Interviewer: The target is the bacterial RNA-binding protein KhpA: MLREFLEASVRALVDDHEAIHIEEERNGSLLRYRIRVADADRGRVIGKNGRIINALRTVGQAVGSKNRVRVQILVITEEAQPAAAETESEA

The starting antibody Fv is: VH: QVQLVQSGAEVKKPGASVKVSCKASGYIFLLSVVEWVRQAPRQGLEWMGEIYPVSGETRLNQKFKDRVTMTRDTSTSTVYMELSSLRSEDTAVYYCARDDPVILITYWGQGTLVTVSS VL: DIVMTQTPLSLSVTPGQPASISCRSSQSLGDSKNDFSLYWYLHKPGQPPQLLIYEVSNRASGVPDRFSGSGSGTDFTLKISRVEAEDVGVYYCMQLYELPNTFGGGTKVEIK

Computed backbone of the complex, before any changes:
């Protein structure tokens, strides 16, 4: 469910569909998604001040609460350097 | 700055209830799970449960399931923990803590001392 | 419930000396590739608990590099390369692998 939602959402936001890769990892009650896109598309997934990625994270928390898992959604750069530690912005 | 400001200390008699508030600021309230943890005198930390502000759903430690209620008010960015049928062993400092969406449990409130005495 | 066992229960350390705290879980906290459900906290007198290490080995913001975490499976370690006076308090490990989340019993660190 959430994987499919993230795939569809990212595909709608980026130009290079062939570079989209989403890894799903589970460690007990933790569910992590690592989103990889072309470097030119990274800003489209994050959005200004993180508005887009935080919207995806809000949906993830709602899904996680229903399925009793903690959901982490990270956008990473090439070669496993996570760009996911972005500063949380004030709404 | 992320802040979690808890309500003040309370003194209660056995059998009463207590409701501790935790007001959040400095972050997007709906993005973060809020945890409740307590520490009784001369004891370690004990996880009580958590609430998802986006949905209001909770996960509770079975030890407390019949006595604890957690709620939230999205209009005031506040979560609440209510513990009923208080016993002397419920004397503790009660903490709320915020899950950062990337790191998880990172920021703790100042704590609320609840004393249960006859 | 996952039982988290910390050793030692207390340490009395000369300033500048190293310290090591062990945390053992009653069951594995993950597979061999990535264990990320283990956290370390410091509870200083008169303060709320503070996060030191998240996901086994990552230092939280503002935590000095003399703190390091390692481990996997059931065995985890927090090391302080040179203990300072400000490091006094009770150290807790915590697992987020399953509910209820549980803490270790704590390790009290004091300066002698």

Where do they meet?

Designer: The heavy chain covers a target helix from N54 to S65 and a strand carrying R70, Q72 and L74. Heavy E35, E50 and D99 all form salt bridges with target R70. The light chain holds the target's turn from N27 to S29. Numbering is sequential along each chain, and antibody residues are marked heavy or light.

Every structure and every change in binding here is a computed prediction, with nothing measured. Each step is compared with the reference, the best design so far.

Interviewer: What does heavy Y52S do in CDR-H2?

Designer: It is expected to bind about as well as the start. The tyrosine lies against target G64 and S65 and hydrogen-bonds to the V69 backbone, whereas serine bonds to target Q61. New contacts form along the helix, but heavy D99 loses its salt bridge, so gains and losses may cancel. Tyrosine stays.

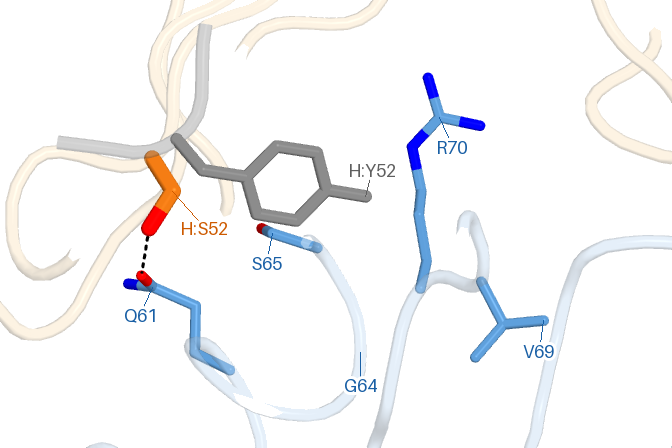
Heavy Y52S, with the old side chain gray, the new one orange, and target Q61, G64, S65 and V69 blue. Only one of the repeated predictions is pictured each time, with dashes for its possible hydrogen bonds; a bond that most other predictions lack is treated as absent in the text.

Interviewer: And heavy L31S, in CDR-H1?

Designer: Predicted binding is essentially unchanged. Leucine rests on target N54 and R57, with a backbone hydrogen bond to Q61, while serine only grazes the helix. Heavy P101 now meets target R57, perhaps compensating. The reference stands.

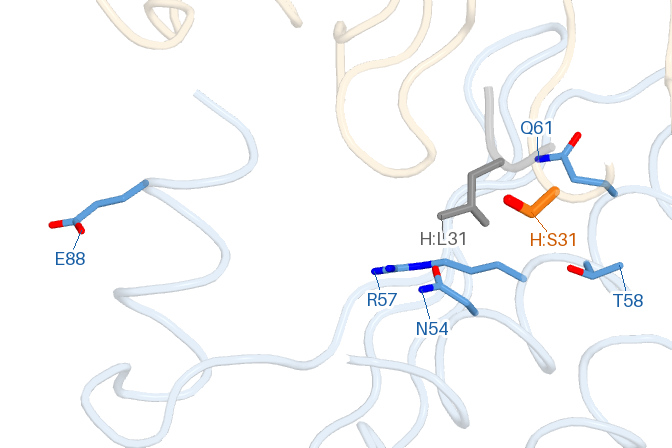
Heavy L31S with target N54, R57, T58 and Q61.

Interviewer: What about its neighbor, heavy S32I?

Designer: That is expected to be a weaker binder. The serine has no lasting target contact, and the variant cannot be placed reliably, so contacts don't explain the loss.

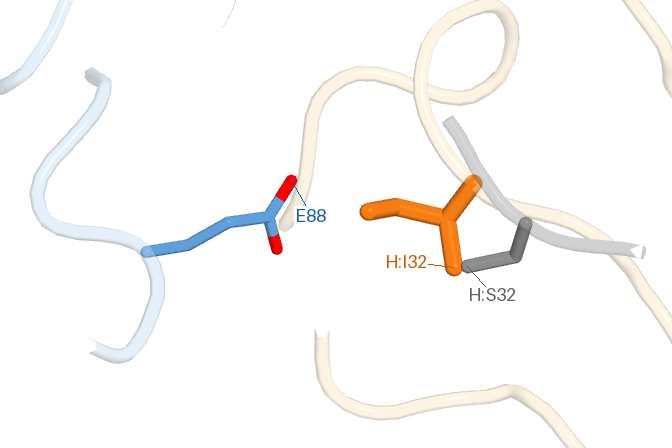
Heavy S32I with target E88.

Interviewer: How does light L96D fare in CDR-L3?

Designer: A much weaker binder is expected. The leucine's backbone hydrogen-bonds to target S29, but with aspartate the docking is uncertain. Possibly a charge is costly where a hydrophobic side chain belongs.

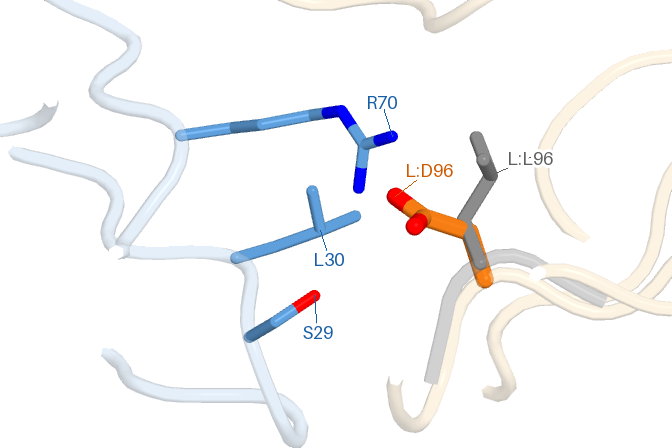
Light L96D laid onto the reference pose, with target S29, L30 and R70.

Interviewer: And light Y97Q, in the same loop?

Designer: This too is expected to be a much weaker binder. Tyrosine covers target N27 and G28 and pairs backbone to backbone with S29. The variant has no trustworthy pose, so I can only infer that flexible glutamine cannot replace a flat ring against this turn.

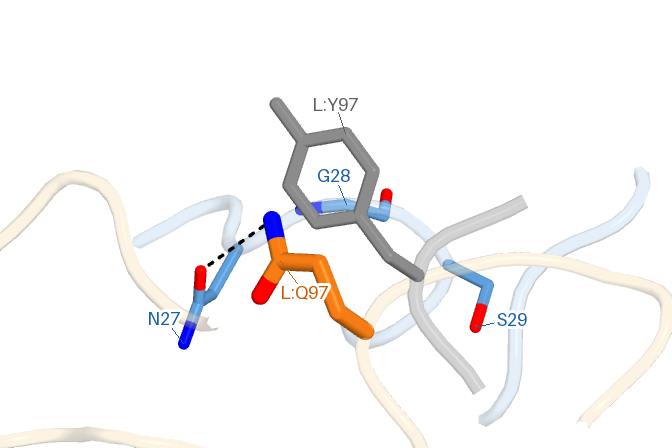
Light Y97Q with target N27, G28 and S29.

Interviewer: What happens with light L96F?

Designer: It is expected to be a stronger binder and becomes the reference. The backbone bond to target S29 gives way to packing against R70, plausibly because an aromatic face suits arginine's flat, charged group. Heavy V33 also meets target R70, and light D31 replaces light F36 in bonding to target N27.

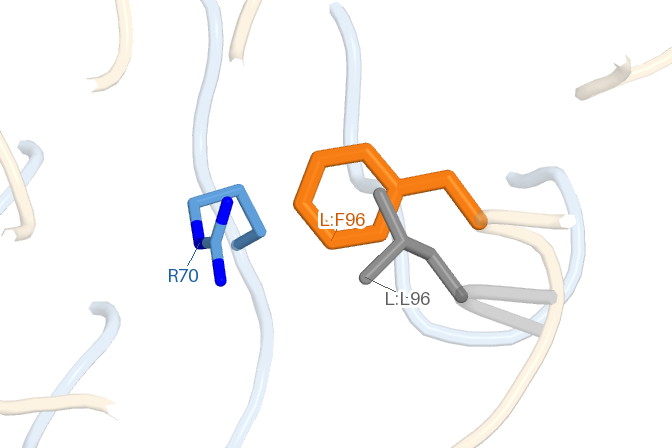
Light L96F with target R70.

Interviewer: With that in place, what does heavy L31A do?

Designer: It should be a comparable binder, by prediction, and is not kept. Alanine still touches target N54 but gives up R57 and the backbone bond to Q61. As with serine, leucine's bulk seems dispensable.

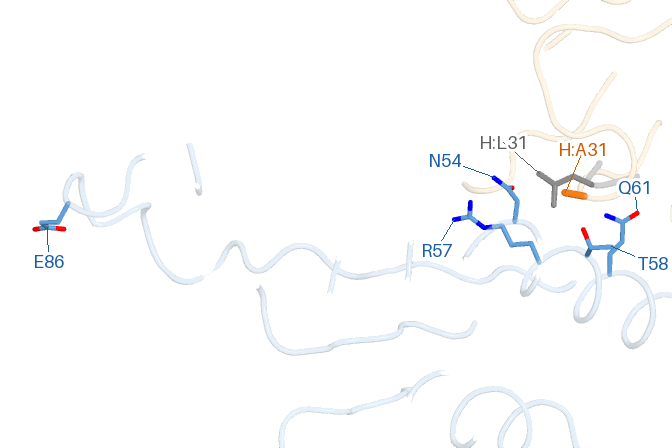
Heavy L31A with target N54, R57 and Q61.

Interviewer: What about heavy V102P, in CDR-H3?

Designer: The expectation is a weaker binder. Valine sits against target L74 and bonds through its backbone to Q72. Proline's backbone bonds to target R32 and Q72, but the L74 packing goes, the pose shifts, and heavy L31 leaves target N54 and R57. The rigid ring may distort the loop.

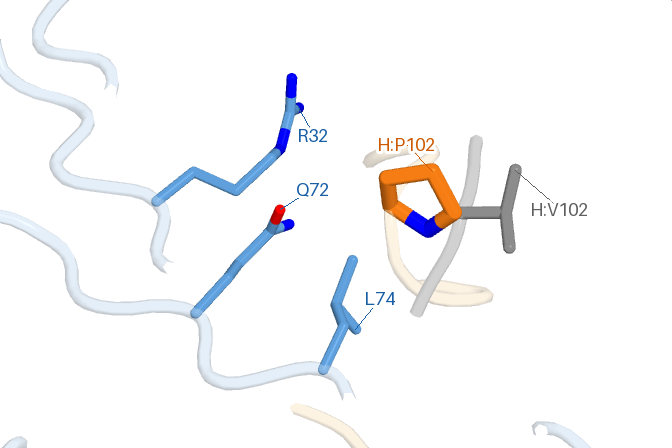
Heavy V102P with target R32, Q72 and L74, the reference laid onto the new pose.

Interviewer: And heavy V102I?

Designer: No real change in binding is expected. Isoleucine preserves both the bond to target Q72 and the packing on L74. Its extra carbon seems to offer no net benefit, so valine remains.

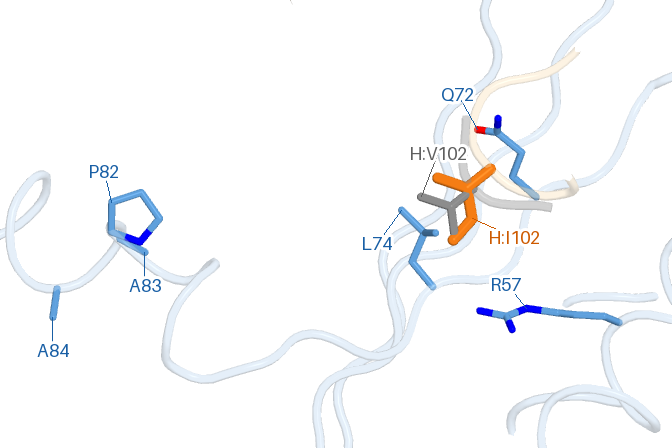
Heavy V102I with target Q72, L74 and A84.

Interviewer: Next door, how does heavy P101H fare?

Designer: It is expected to be an equally good binder. Histidine keeps proline's packing against target R57 and adds a hydrogen bond to it. That bond may merely replace one to water, and the substitution is left behind.

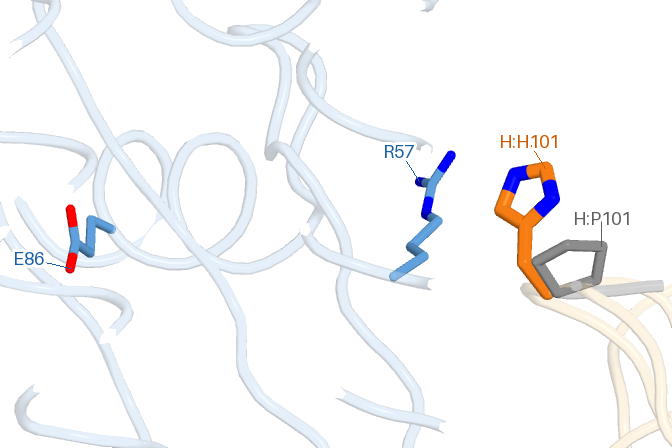
Heavy P101H with target R57 and E86.

Interviewer: What comes of heavy L31V?

Designer: This step is expected to give a stronger binder, and it joins light L96F in the reference. Valine retains the packing on target N54 and R57 without the backbone bond to Q61, so the contacts don't account for the gain. Its compact branch may fit better than longer leucine or smaller alanine and serine.

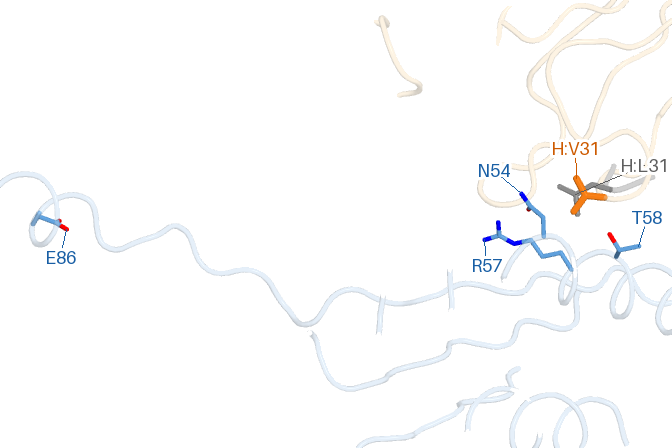
Heavy L31V with target N54, R57 and T58.

Interviewer: How does heavy V102P behave on this reference?

Designer: Here it is expected to be a much weaker binder. Packing on target L74 survives, but the backbone bond moves from Q72 to R32, and heavy S55 loses its bond to target S65. Proline costs different contacts in the two backgrounds, which suggests that backbone geometry is the underlying problem.

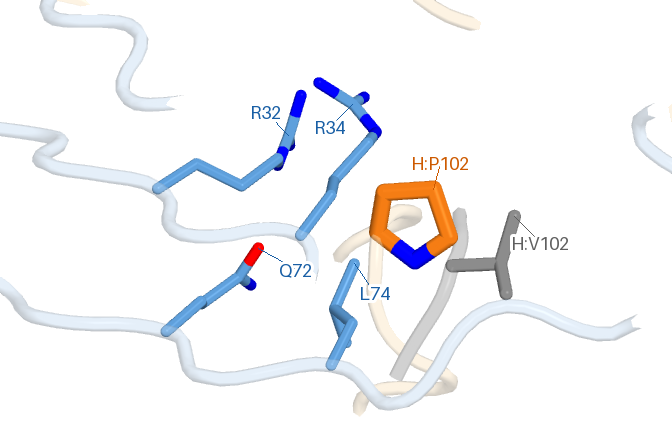
Heavy V102P with target R32, R34, Q72 and L74, the reference laid onto the new pose.

Interviewer: And heavy L104H, further along CDR-H3?

Designer: A weaker binder is expected. Leucine only brushes target Q72, and histidine brushes L30 and Q72, which explains little. The position may prefer a nonpolar side chain.

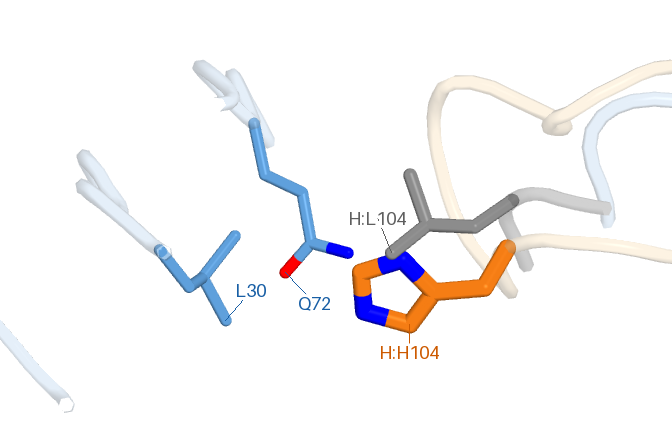
Heavy L104H with target L30 and Q72.

Interviewer: What does heavy V33E do in CDR-H1?

Designer: It is expected to be a far weaker binder. Valine makes slight contact with target Q61, while glutamate forms a salt bridge with R70. However, the pose shifts, and heavy V54 and S55 lose contacts with target Q61 and S65. Another acid may overcrowd the negative charges already around that arginine.

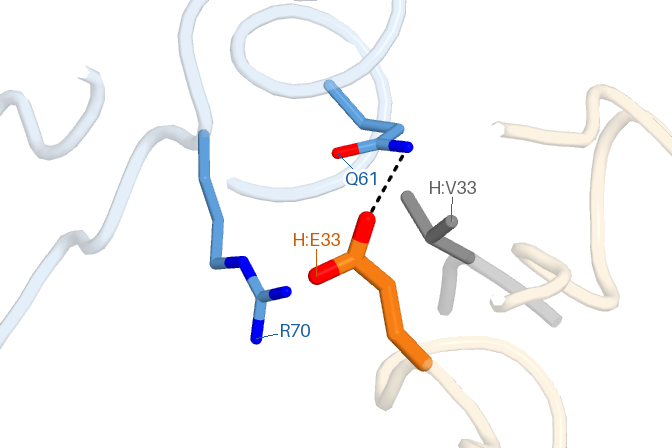
Heavy V33E with target Q61 and R70.

Interviewer: And heavy V33I?

Designer: That is expected to be a stronger binder, and it is carried forward. Isoleucine reaches target R70 and packs against it, while heavy V31 gains a backbone bond to target Q61 and heavy Y52 meets target G64. The larger side chain probably fills space beside the arginine without adding charge.

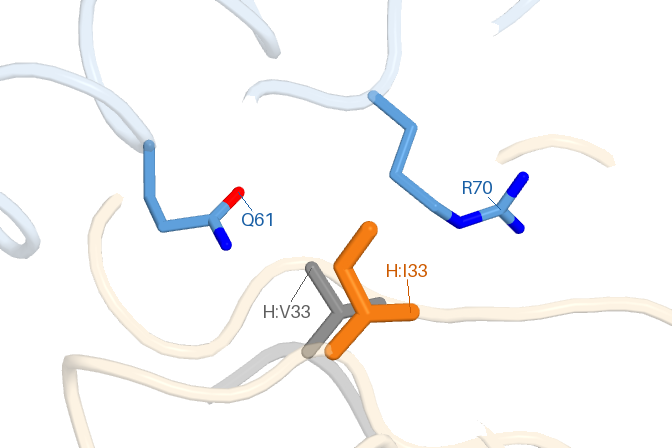
Heavy V33I with target Q61 and R70.

Interviewer: What about light N34R, in CDR-L1?

Designer: Binding is expected to stay about level, so the reference holds. In this background neither asparagine nor arginine contacts the target consistently, which probably leaves the new charge little to act on.

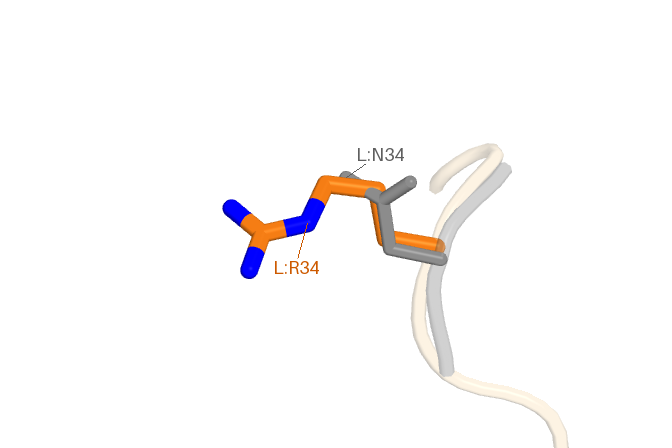
Light N34R, with no target residue near enough to draw.

Interviewer: Which design comes out best?

Designer: The one combining light L96F, heavy L31V and heavy V33I. It is expected to be a much stronger binder than the start, though its modelled interface is only moderately confident.

Its sequence is: VH: QVQLVQSGAEVKKPGASVKVSCKASGYIFLVSIVEWVRQAPRQGLEWMGEIYPVSGETRLNQKFKDRVTMTRDTSTSTVYMELSSLRSEDTAVYYCARDDPVILITYWGQGTLVTVSS VL: DIVMTQTPLSLSVTPGQPASISCRSSQSLGDSKNDFSLYWYLHKPGQPPQLLIYEVSNRASGVPDRFSGSGSGTDFTLKISRVEAEDVGVYYCMQFYELPNTFGGGTKVEIK

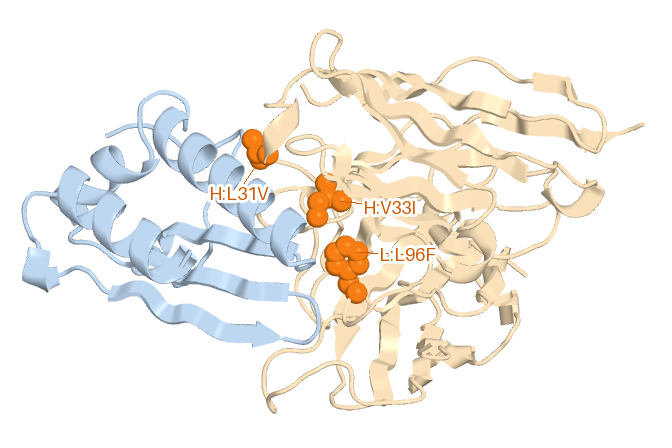
The final complex, with the target pale blue, the antibody pale orange, and side chains that differ from the start as orange spheres.

Interviewer: So what does this target want from a binder?

Designer: The predictions favor surrounding target R70 with both charge and packing. Heavy E35, E50 and D99 supply the salt bridges, though no step tests them directly. An aromatic ring at light 96 and isoleucine at heavy 33 add nonpolar contact, alongside heavy L104.

Along the target helix, they favor compact valine at heavy 31, while heavy 52 tolerates serine. Against target Q72 and L74, heavy 102 suits valine or isoleucine, with a backbone free to hydrogen-bond. At the target's N27 to S29 turn, they favor keeping light Y97.

They disfavor acids at heavy 33 or light 96, proline at heavy 102, isoleucine at heavy 32, histidine at heavy 104 and glutamine at light 97. Here, an added hydrogen bond or salt bridge does not by itself improve predicted binding. Each gain comes from exchanging one hydrophobic side chain for another of a different shape.